# Antibody Fv variants against ribonuclease VapC

Target, ribonuclease VapC: MYMLDTNICIYIIKNKPASVRAKFEQMQIGDVAMSMITFGELEYGALRSQNAIRQLQIIDDLSRYIPVLAMQQEVAKTYAEIRADLTSKGTPIGNNDLWIAAHARTIGATLVSNNTKEFVRVDGLKLENWV

Starting Fv, numbered sequentially along each chain: VH: QVQLVQSGAEVKKPGSSVKVSCKASGYTVSRAETHWVRQAPGQGLEWIGYINPRYDITEYNQKFKDKATITADESTNTAYMELSSLRSEDTAVYYCAREIVLIFYWGQGTLVTVSS VL: DIQMTQSPSTLSASVGDRVTITCSASSSVYYLHWYQQKPGKAPKLLIYTVDYLQSGVPARFSGSGSGTEFTLTISSLQPDDFATYYCHQDNDKSATFGQGTKVEVK

The two are predicted to dock like this:
């Protein structure tokens, strides 16, 4: 299973770069998902846009193909472990990215992101970049 | 890439029926909408209807409600449109189109010619 | 049903011209698409959902608009752009097309 981060979802919507959407289109239902954190970021971006109603509808349509996964309590334990580790190393990552990484690692999913330079800091996280 | 391949051209007599197929590759159709559109010679594009196999929903343009029957077979990744009681006015190119995350992908079209 | 009206029906232009085609809807739409069609070919998607450019479509094509009024613009017409253009709404359970705009050599 692949967990797509927020930017990857946006690349699929806009078909830019085309390589990301082409990879997505080779998948089957059940191969891909997004964290509820990613969904929150997409919804926030829509609410800030000039046409919020249209953007919210686009995100709803996207979720039909890329299911939104809720987080179990175990994700919070993984979040705390990763945060403690990165803090002790002096190499923090953004808070929402930390939750997304924790979610992906907890469920054993491969995180798909263009921000690999930050996510490589997370031990035990499988990473791909479809760009 | 998503590809839609339609069945070949048909020549039919008035009063008969025809069934056009539309096979998708590259992505599972079980959750996607398939639309049918026609274009008579020298005319614009006219929407016929769609099927959403996920919810078992079929909707038709009112003009085509008694003319067209749209179905899908998830096991073969194929959508079908059957036209009944064919008339010369039904001569057209019939397209299938599939929407996946905002983008419509089109089949190559199927010419149906109705002549005596 | 949401009715779509394109203007103009036919447009004569020369290579290098800026071309503007409009599409008016009888009620508000959010999902408006633009297609190019050449004789004997299926419609080719240019712009989806008002202003997203499809992969492989030249940057001289752009879309704009909101509510009931939408525009397709070709910034500098090329020989390959002589074709018929359609707008298409897919806002709810019905879909409708504009009647088409033929762009032809002046």
């Amino acid at each position: 299973m692949y967990m797509l981060d927020t930017n990857i979802c946006i690349y699929i919507i806009k078909n830019k770069p085309a390589s990301v959407r082409a990879k997505f289109e080779q998948m089957q239902i059940g191969d891909v998902a997004m964290s509820m954190i990613t969904f929150g970021e997409l919804e926030y971006g829509a609410l800030r846009s000039q046409n919020a109603i249209r953007q919210l509808q686009i995100i709803d349509d996207l979720s039909r193909y890329i299911p939104v996964l809720a987080m179990q309590q175990e994700v919070a334990k993984t979040y705390a472990e990763i945060r403690a580790d990165l803090t002790s190393k002096g190499t923090p990552i953004g808070n929402n990215d930390l939750w997304i990484a924790a979610h992906a690692r907890t469920i054993g999913a491969t995180l798909v992101s263009n921000n690999t330079k930050e996510f490589v800091r997370v031990d035990g996280l499988k990473l791909e970049n479809w760009v | 890439q998503v590809q839609l391949v339609q069945s070949g051209a048909e020549v039919k007599k008035p009063g008969s029926s025809v069934k056009v197929s539309c096979k998708a590759s590259g992505y599972t159709v079980s959750r996607a909408e398939t639309h049918w559109v026609r274009q008579a010679p020298g005319q614009g594009l006219e929407w016929i209807g769609y099927i959403n196999p996920r919810y078992d929903i079929t909707e038709y343009n009112q003009k085509f409600k008694d003319k067209a029957t749209i179905t899908a077979d998830e096991s073969t990744n194929t959508a079908y449109m059957e036209l009944s009681s064919l008339r010369s006015e039904d001569t057209a190119v019939y397209y299938c189109a599939r929407e996946i995350v905002l983008i419509f992908y089109w089949g190559q079209g199927t010419l149906v010619t109705v002549s005596s | 049903d949401i009715q779509m009206t394109q203007s103009p029906s036919t447009l004569s232009a020369s290579v290098g011209d800026r071309v503007t085609i409009t599409c008016s809807a009888s009620s508000s739409v959010y999902y408006l698409h633009w297609y190019q069609q050449k004789p004997g070919k299926a419609p080719k998607l240019l712009i989806y959902t008002v202003d997203y450019l499809q992969s492989g479509v030249p940057a001289r094509f752009s879309g704009s608009g909101s509510g009931t009024e939408f525009t397709l613009t070709i910034s500098s017409l090329q020989p390959d752009d002589f074709a018929t253009y359609y707008c298409h709404q897919d806002n709810d359970k019905s879909a409708t097309f504009g009647q088409g705009t033929k762009v032809e050599v002046k």

All structures and outcomes below were predicted computationally, and none was tested by experiment.

## 1. Light Y31A

Light Y31A scored far below the starting design, which remained the baseline. In CDR-L1, the tyrosine had rested against target Q57 and hydrogen-bonded to its backbone. Alanine lacks both ring and hydroxyl, and the variant could not be placed reliably on the target.

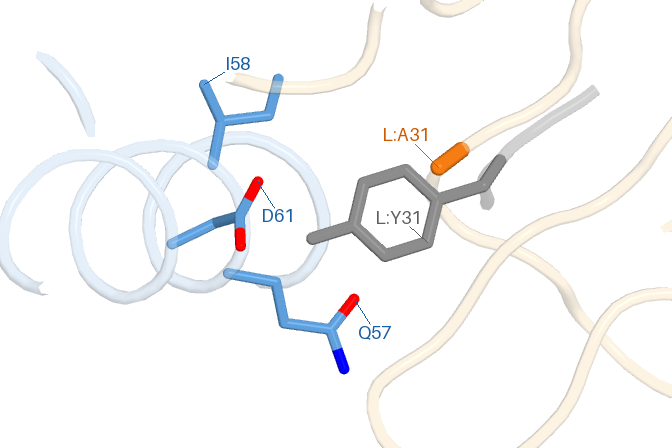
Light Y31A beside target Q57, I58 and D61, with the old side chain gray, the new one orange and target residues blue. Throughout, dashed lines are the polar contacts of just the one model drawn; a bond that most other predictions lack is treated as absent in the text.

## 2. Light Y48W

The predicted effect of light Y48W was strongly negative. This framework tyrosine had hydrogen-bonded to the backbone of target I13, K14 and N15. No dependable pose emerged with tryptophan, perhaps because a bulkier ring without a hydroxyl could not reproduce those bonds.

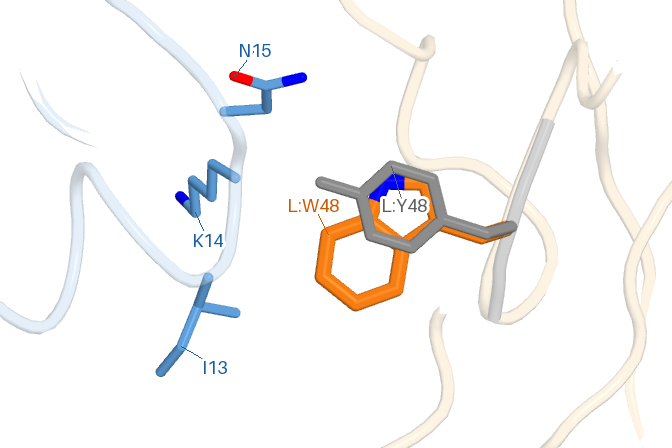
Light Y48W overlaid on the earlier pose, with target I13, K14 and N15.

## 3. Heavy R54Y

Heavy R54Y was computed to be highly favorable and became the baseline. The CDR-H2 arginine had sat near the like charge of target R64, whereas tyrosine lay against target I29 and G30. Heavy R31 also gained hydrogen bonds to the target I29 backbone. Reduced repulsion and new packing probably outweighed the few contacts lost elsewhere.

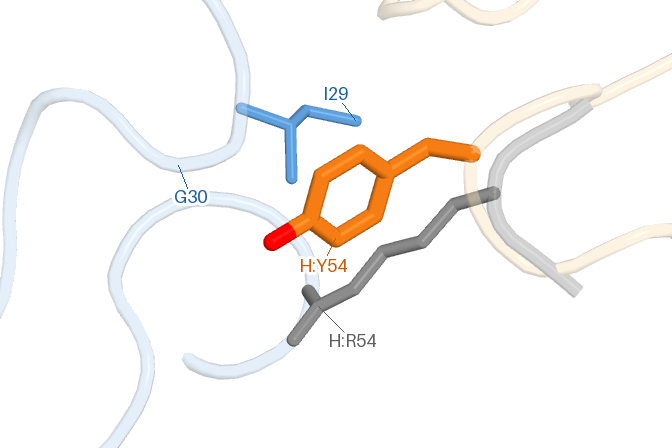
Heavy R54Y with target I29 and G30, the old binder overlaid on the new pose.

## 4. Light Y30T

Light Y30T scored about level with the baseline and was not kept. Threonine preserved this CDR-L1 position's contacts with target I53 and Q57 and also reached target R54, suggesting that the aromatic ring was dispensable.

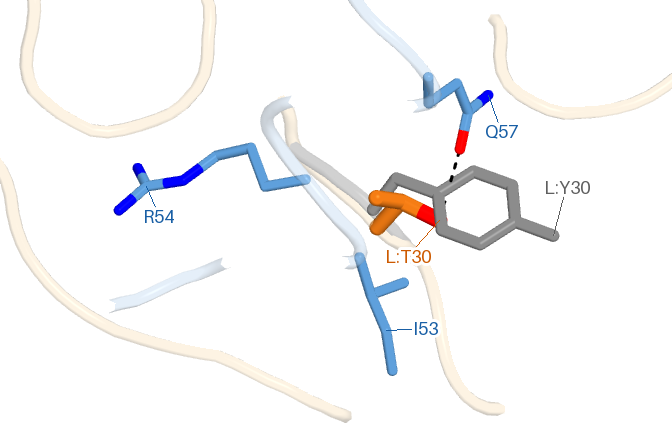
Light Y30T near target I53, R54 and Q57.

## 5. Heavy Y27S and light Y52V

Together, heavy Y27S and light Y52V had a large negative predicted effect. In CDR-L2, light Y52 had covered target I13 and K14, but valine only grazed K14. In CDR-H1, serine gave up a marginal contact with target Q28. The pose shifted, and heavy T28 and R31 lost hydrogen bonds. Neither mutation was tested alone, so their shares of the loss were unresolved.

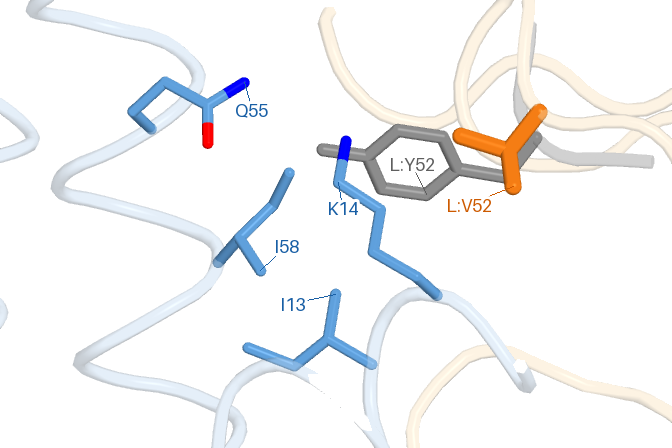
Light Y52V with target I13, K14, Q55 and I58.

## 6. Heavy N52F

Heavy N52F scored above the baseline and was carried forward. Asparagine had scarcely reached target I29 from CDR-H2, while phenylalanine packed against target I29, R64 and Y65. The ring plausibly suited the nonpolar surface offered by an isoleucine, a tyrosine and the carbon chain of an arginine.

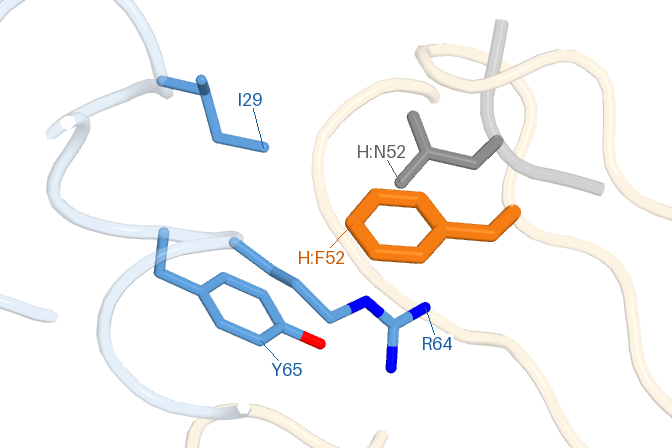
Heavy N52F among target I29, R64 and Y65.

## 7. Heavy I100R and light Y31L

The combination of heavy I100R and light Y31L was computed to be roughly neutral and was not adopted. In CDR-H3, arginine kept the backbone hydrogen bond to target R21 and added a salt bridge to target E25, along with contacts to F24 and the M27 backbone. Leucine lost the hydrogen bonds from light Y31 to target Q57, I58 and D61. A gain may have offset a loss, but this step did not separate the two.

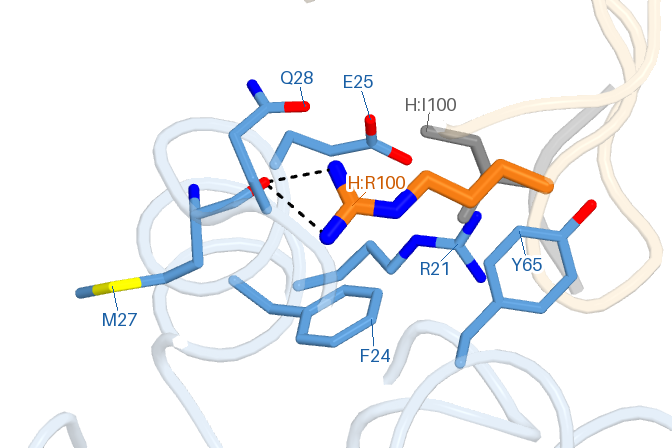
Heavy I100R with target R21, F24, E25, M27 and Y65.

## 8. Heavy E33D

Heavy E33D fell far below the baseline. The CDR-H1 glutamate had formed a salt bridge with target R64, whereas aspartate merely brushed target Y65. With the same charge but one methylene fewer, it was probably too short to reach the arginine.

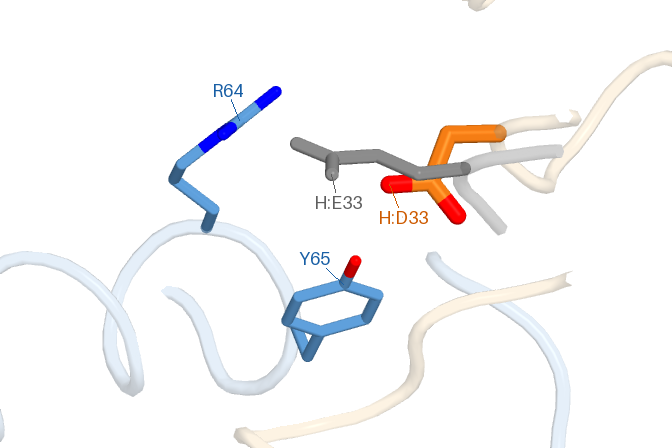
Heavy E33D beside target R64 and Y65.

## 9. Heavy F52K and heavy Y54M

The predicted effect of heavy F52K with heavy Y54M was negative. Lysine replaced the ring's packing against target I29, R64 and Y65 with a positive charge near R64, and the heavy E33 salt bridge disappeared. Methionine still contacted target I29. The contacts pointed toward lysine as the cause, although the paired mutations could not establish this.

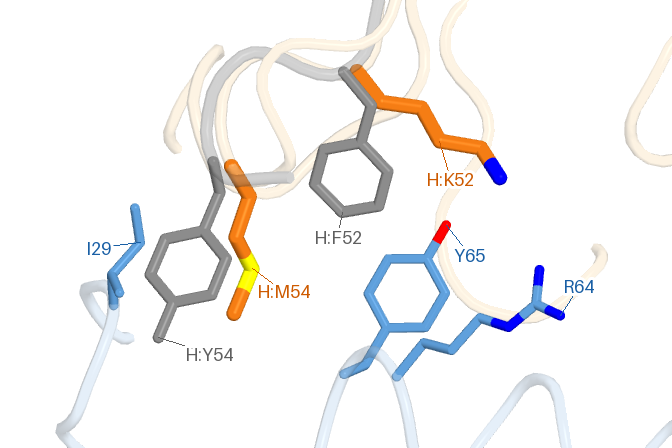
Heavy F52K and Y54M with target I29, R64 and Y65.

## 10. Heavy I103F

Heavy I103F was computed to be very unfavorable. Both side chains lay against target N15 and R21 from CDR-H3, so the local contacts did not explain the drop. Hydrogen bonds from light Y31 to target D61 and from light Q54 to target N15 were lost, possibly because the different shape disturbed the surrounding interface.

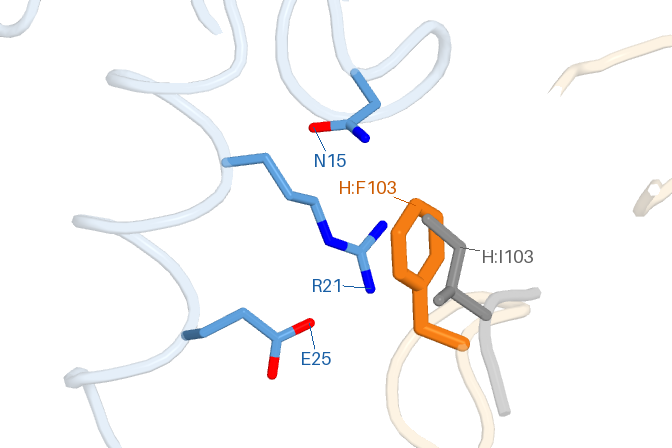
Heavy I103F near target N15, R21 and E25.

## 11. Heavy I103T

Heavy I103T scored far below the baseline. Threonine stayed against target R21 and hydrogen-bonded to it, but no longer packed against target N15. Heavy R98 also lost its salt bridge to target E25. Since a larger and a smaller residue both fared poorly, the position appeared to depend on isoleucine's shape.

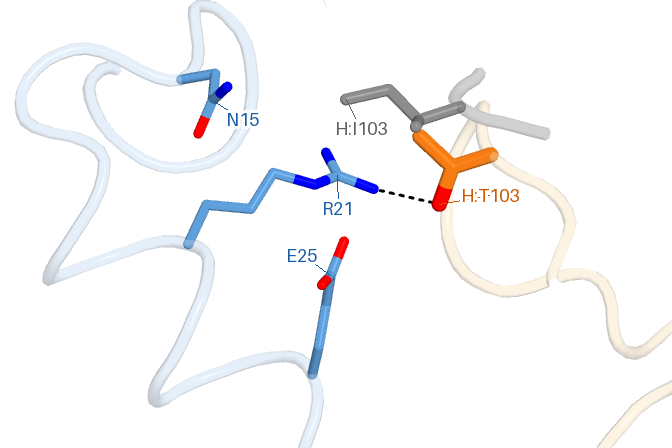
Heavy I103T near target N15, R21 and E25.

## 12. Heavy E99K and light D90Y

Heavy E99K and light D90Y together had a positive predicted effect, and both entered the baseline. The CDR-H3 lysine retained the backbone hydrogen bond to target Y65, packed against that residue and formed a salt bridge with target D61, despite lying near target R64. In CDR-L3, tyrosine just reached target D61, where aspartate had made no stable contact. Removing two acids may have suited the region around D61, but this step alone could credit neither mutation.

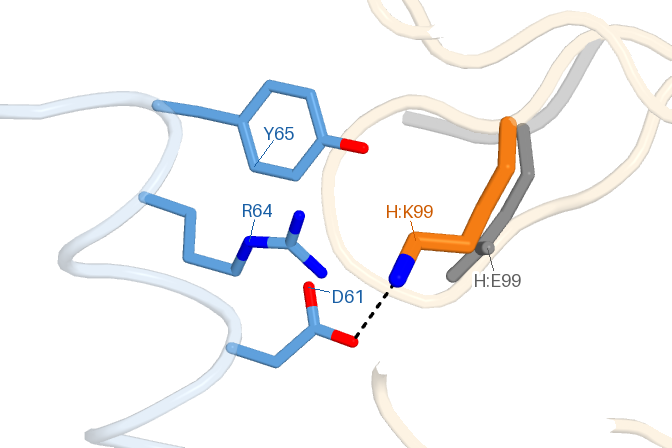
Heavy E99K with target D61, R64 and Y65.

## 13. Heavy R98N and heavy I103L

Pairing heavy R98N with heavy I103L was computed to be unfavorable. Asparagine removed a CDR-H3 charge near target R21 but also sacrificed the salt bridge to target E25. Leucine kept contact with target R21 and lost N15. Either loss could have lowered the result.

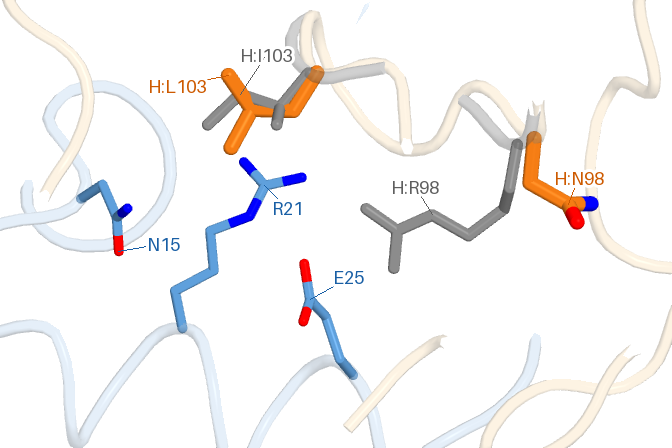
Heavy R98N and I103L with target N15, R21 and E25.

## 14. Light D51N

Light D51N scored below the baseline. The CDR-L2 aspartate had formed a salt bridge with target R54, which asparagine only skimmed. Because the two side chains are similar in size, the missing charge was the likely cause.

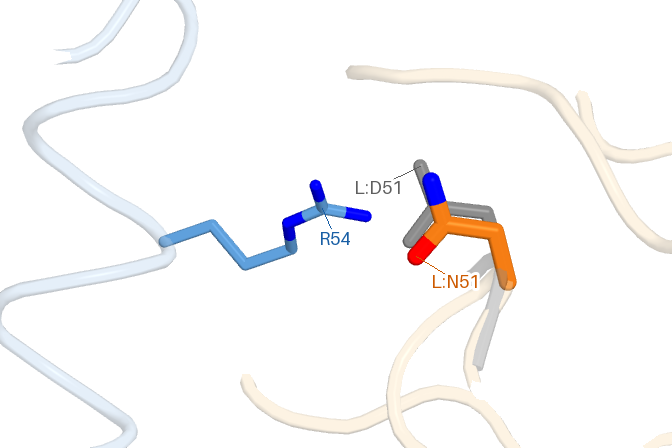
Light D51N beside target R54.

## 15. Light Y31V

For light Y31V, the predicted effect was negative. Tyrosine had packed against target Q57 and D61 and hydrogen-bonded to the Q57 backbone, while valine retained only a glancing contact with Q57. As with alanine in step 1, a short nonpolar side chain seemed unable to replace the tyrosine's reach and hydroxyl.

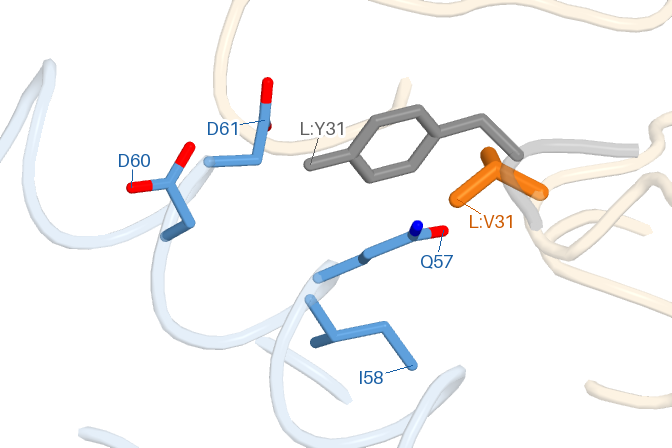
Light Y31V with target Q57, I58, D60 and D61.

## 16. Light Y90G

Light Y90G was computed to be unfavorable. Tyrosine's faint contact with target D61 vanished, as did the packing of heavy K99 against target Y65 and of light Y31 against target D61. The ring may have supported those residues, or glycine may have loosened the loop.

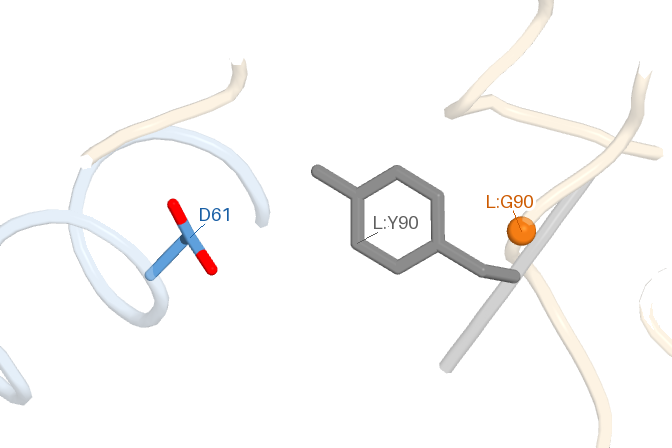
Light Y90G near target D61.

## 17. Heavy I100H

Heavy I100H scored far below the baseline. Histidine preserved the backbone hydrogen bond to target R21 and the packing against target F24, E25 and Y65, and added a hydrogen bond to E25. These contacts did not account for the drop, although elsewhere heavy R31 lost its bonds to the backbone of target F24 and M27.

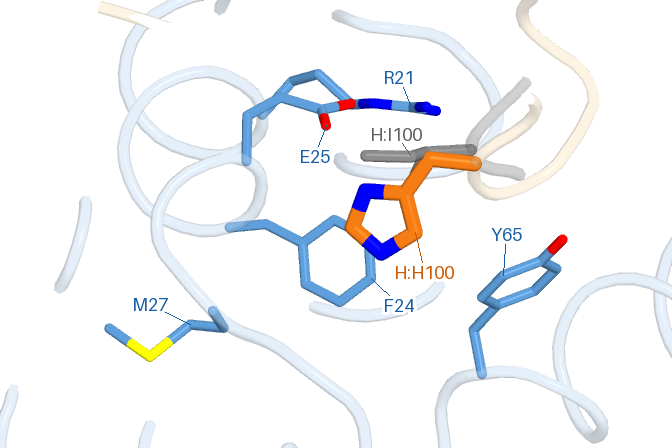
Heavy I100H with target R21, F24, E25, M27 and Y65.

## Final design and predicted preferences

The best design came from step 12. It carried heavy N52F, R54Y and E99K with light D90Y, scored far above the start and had a confidently predicted interface.

Final Fv: VH: QVQLVQSGAEVKKPGSSVKVSCKASGYTVSRAETHWVRQAPGQGLEWIGYIFPYYDITEYNQKFKDKATITADESTNTAYMELSSLRSEDTAVYYCARKIVLIFYWGQGTLVTVSS VL: DIQMTQSPSTLSASVGDRVTITCSASSSVYYLHWYQQKPGKAPKLLIYTVDYLQSGVPARFSGSGSGTEFTLTISSLQPDDFATYYCHQYNDKSATFGQGTKVEVK

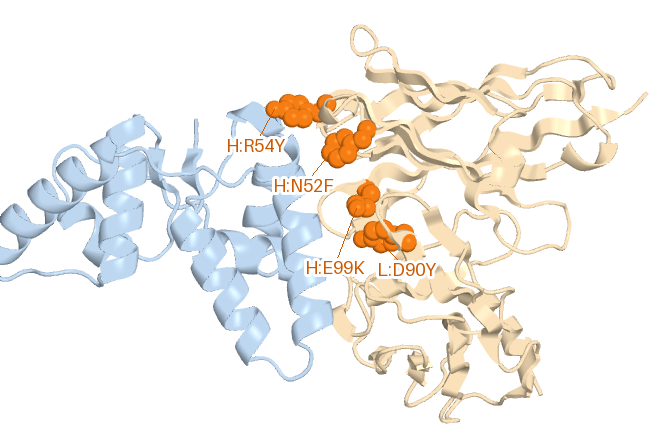
The final complex, with the target pale blue, the binder pale orange and side chains that differ from the start as orange spheres.

On the heavy chain, the predictions favored aromatic residues at 52 and 54, facing the target surface around I29, R64 and Y65. In CDR-H3, aliphatic residues at heavy 100 to 103 covered target N15, R21, F24, I58 and Y65, with isoleucine preferred at 103. Charge pairing was favored between heavy E33 and target R64 and between light D51 and target R54. Heavy K99 opposite target D61 and heavy R98 opposite target E25 fitted the same pattern, although each was changed only alongside another mutation.

On the light chain, the predictions favored tyrosine at 31 and 48, where it hydrogen-bonded to the target backbone, and at 90. Paired evidence also supported tyrosine at light 52, whereas light 30 tolerated threonine. The computed results argued against positive charge at heavy 54 and probably 52, a shorter acid at heavy 33, histidine at heavy 100 and loss of the charge at light 51. An added hydrogen bond was not enough to justify replacing a well-packed isoleucine in CDR-H3.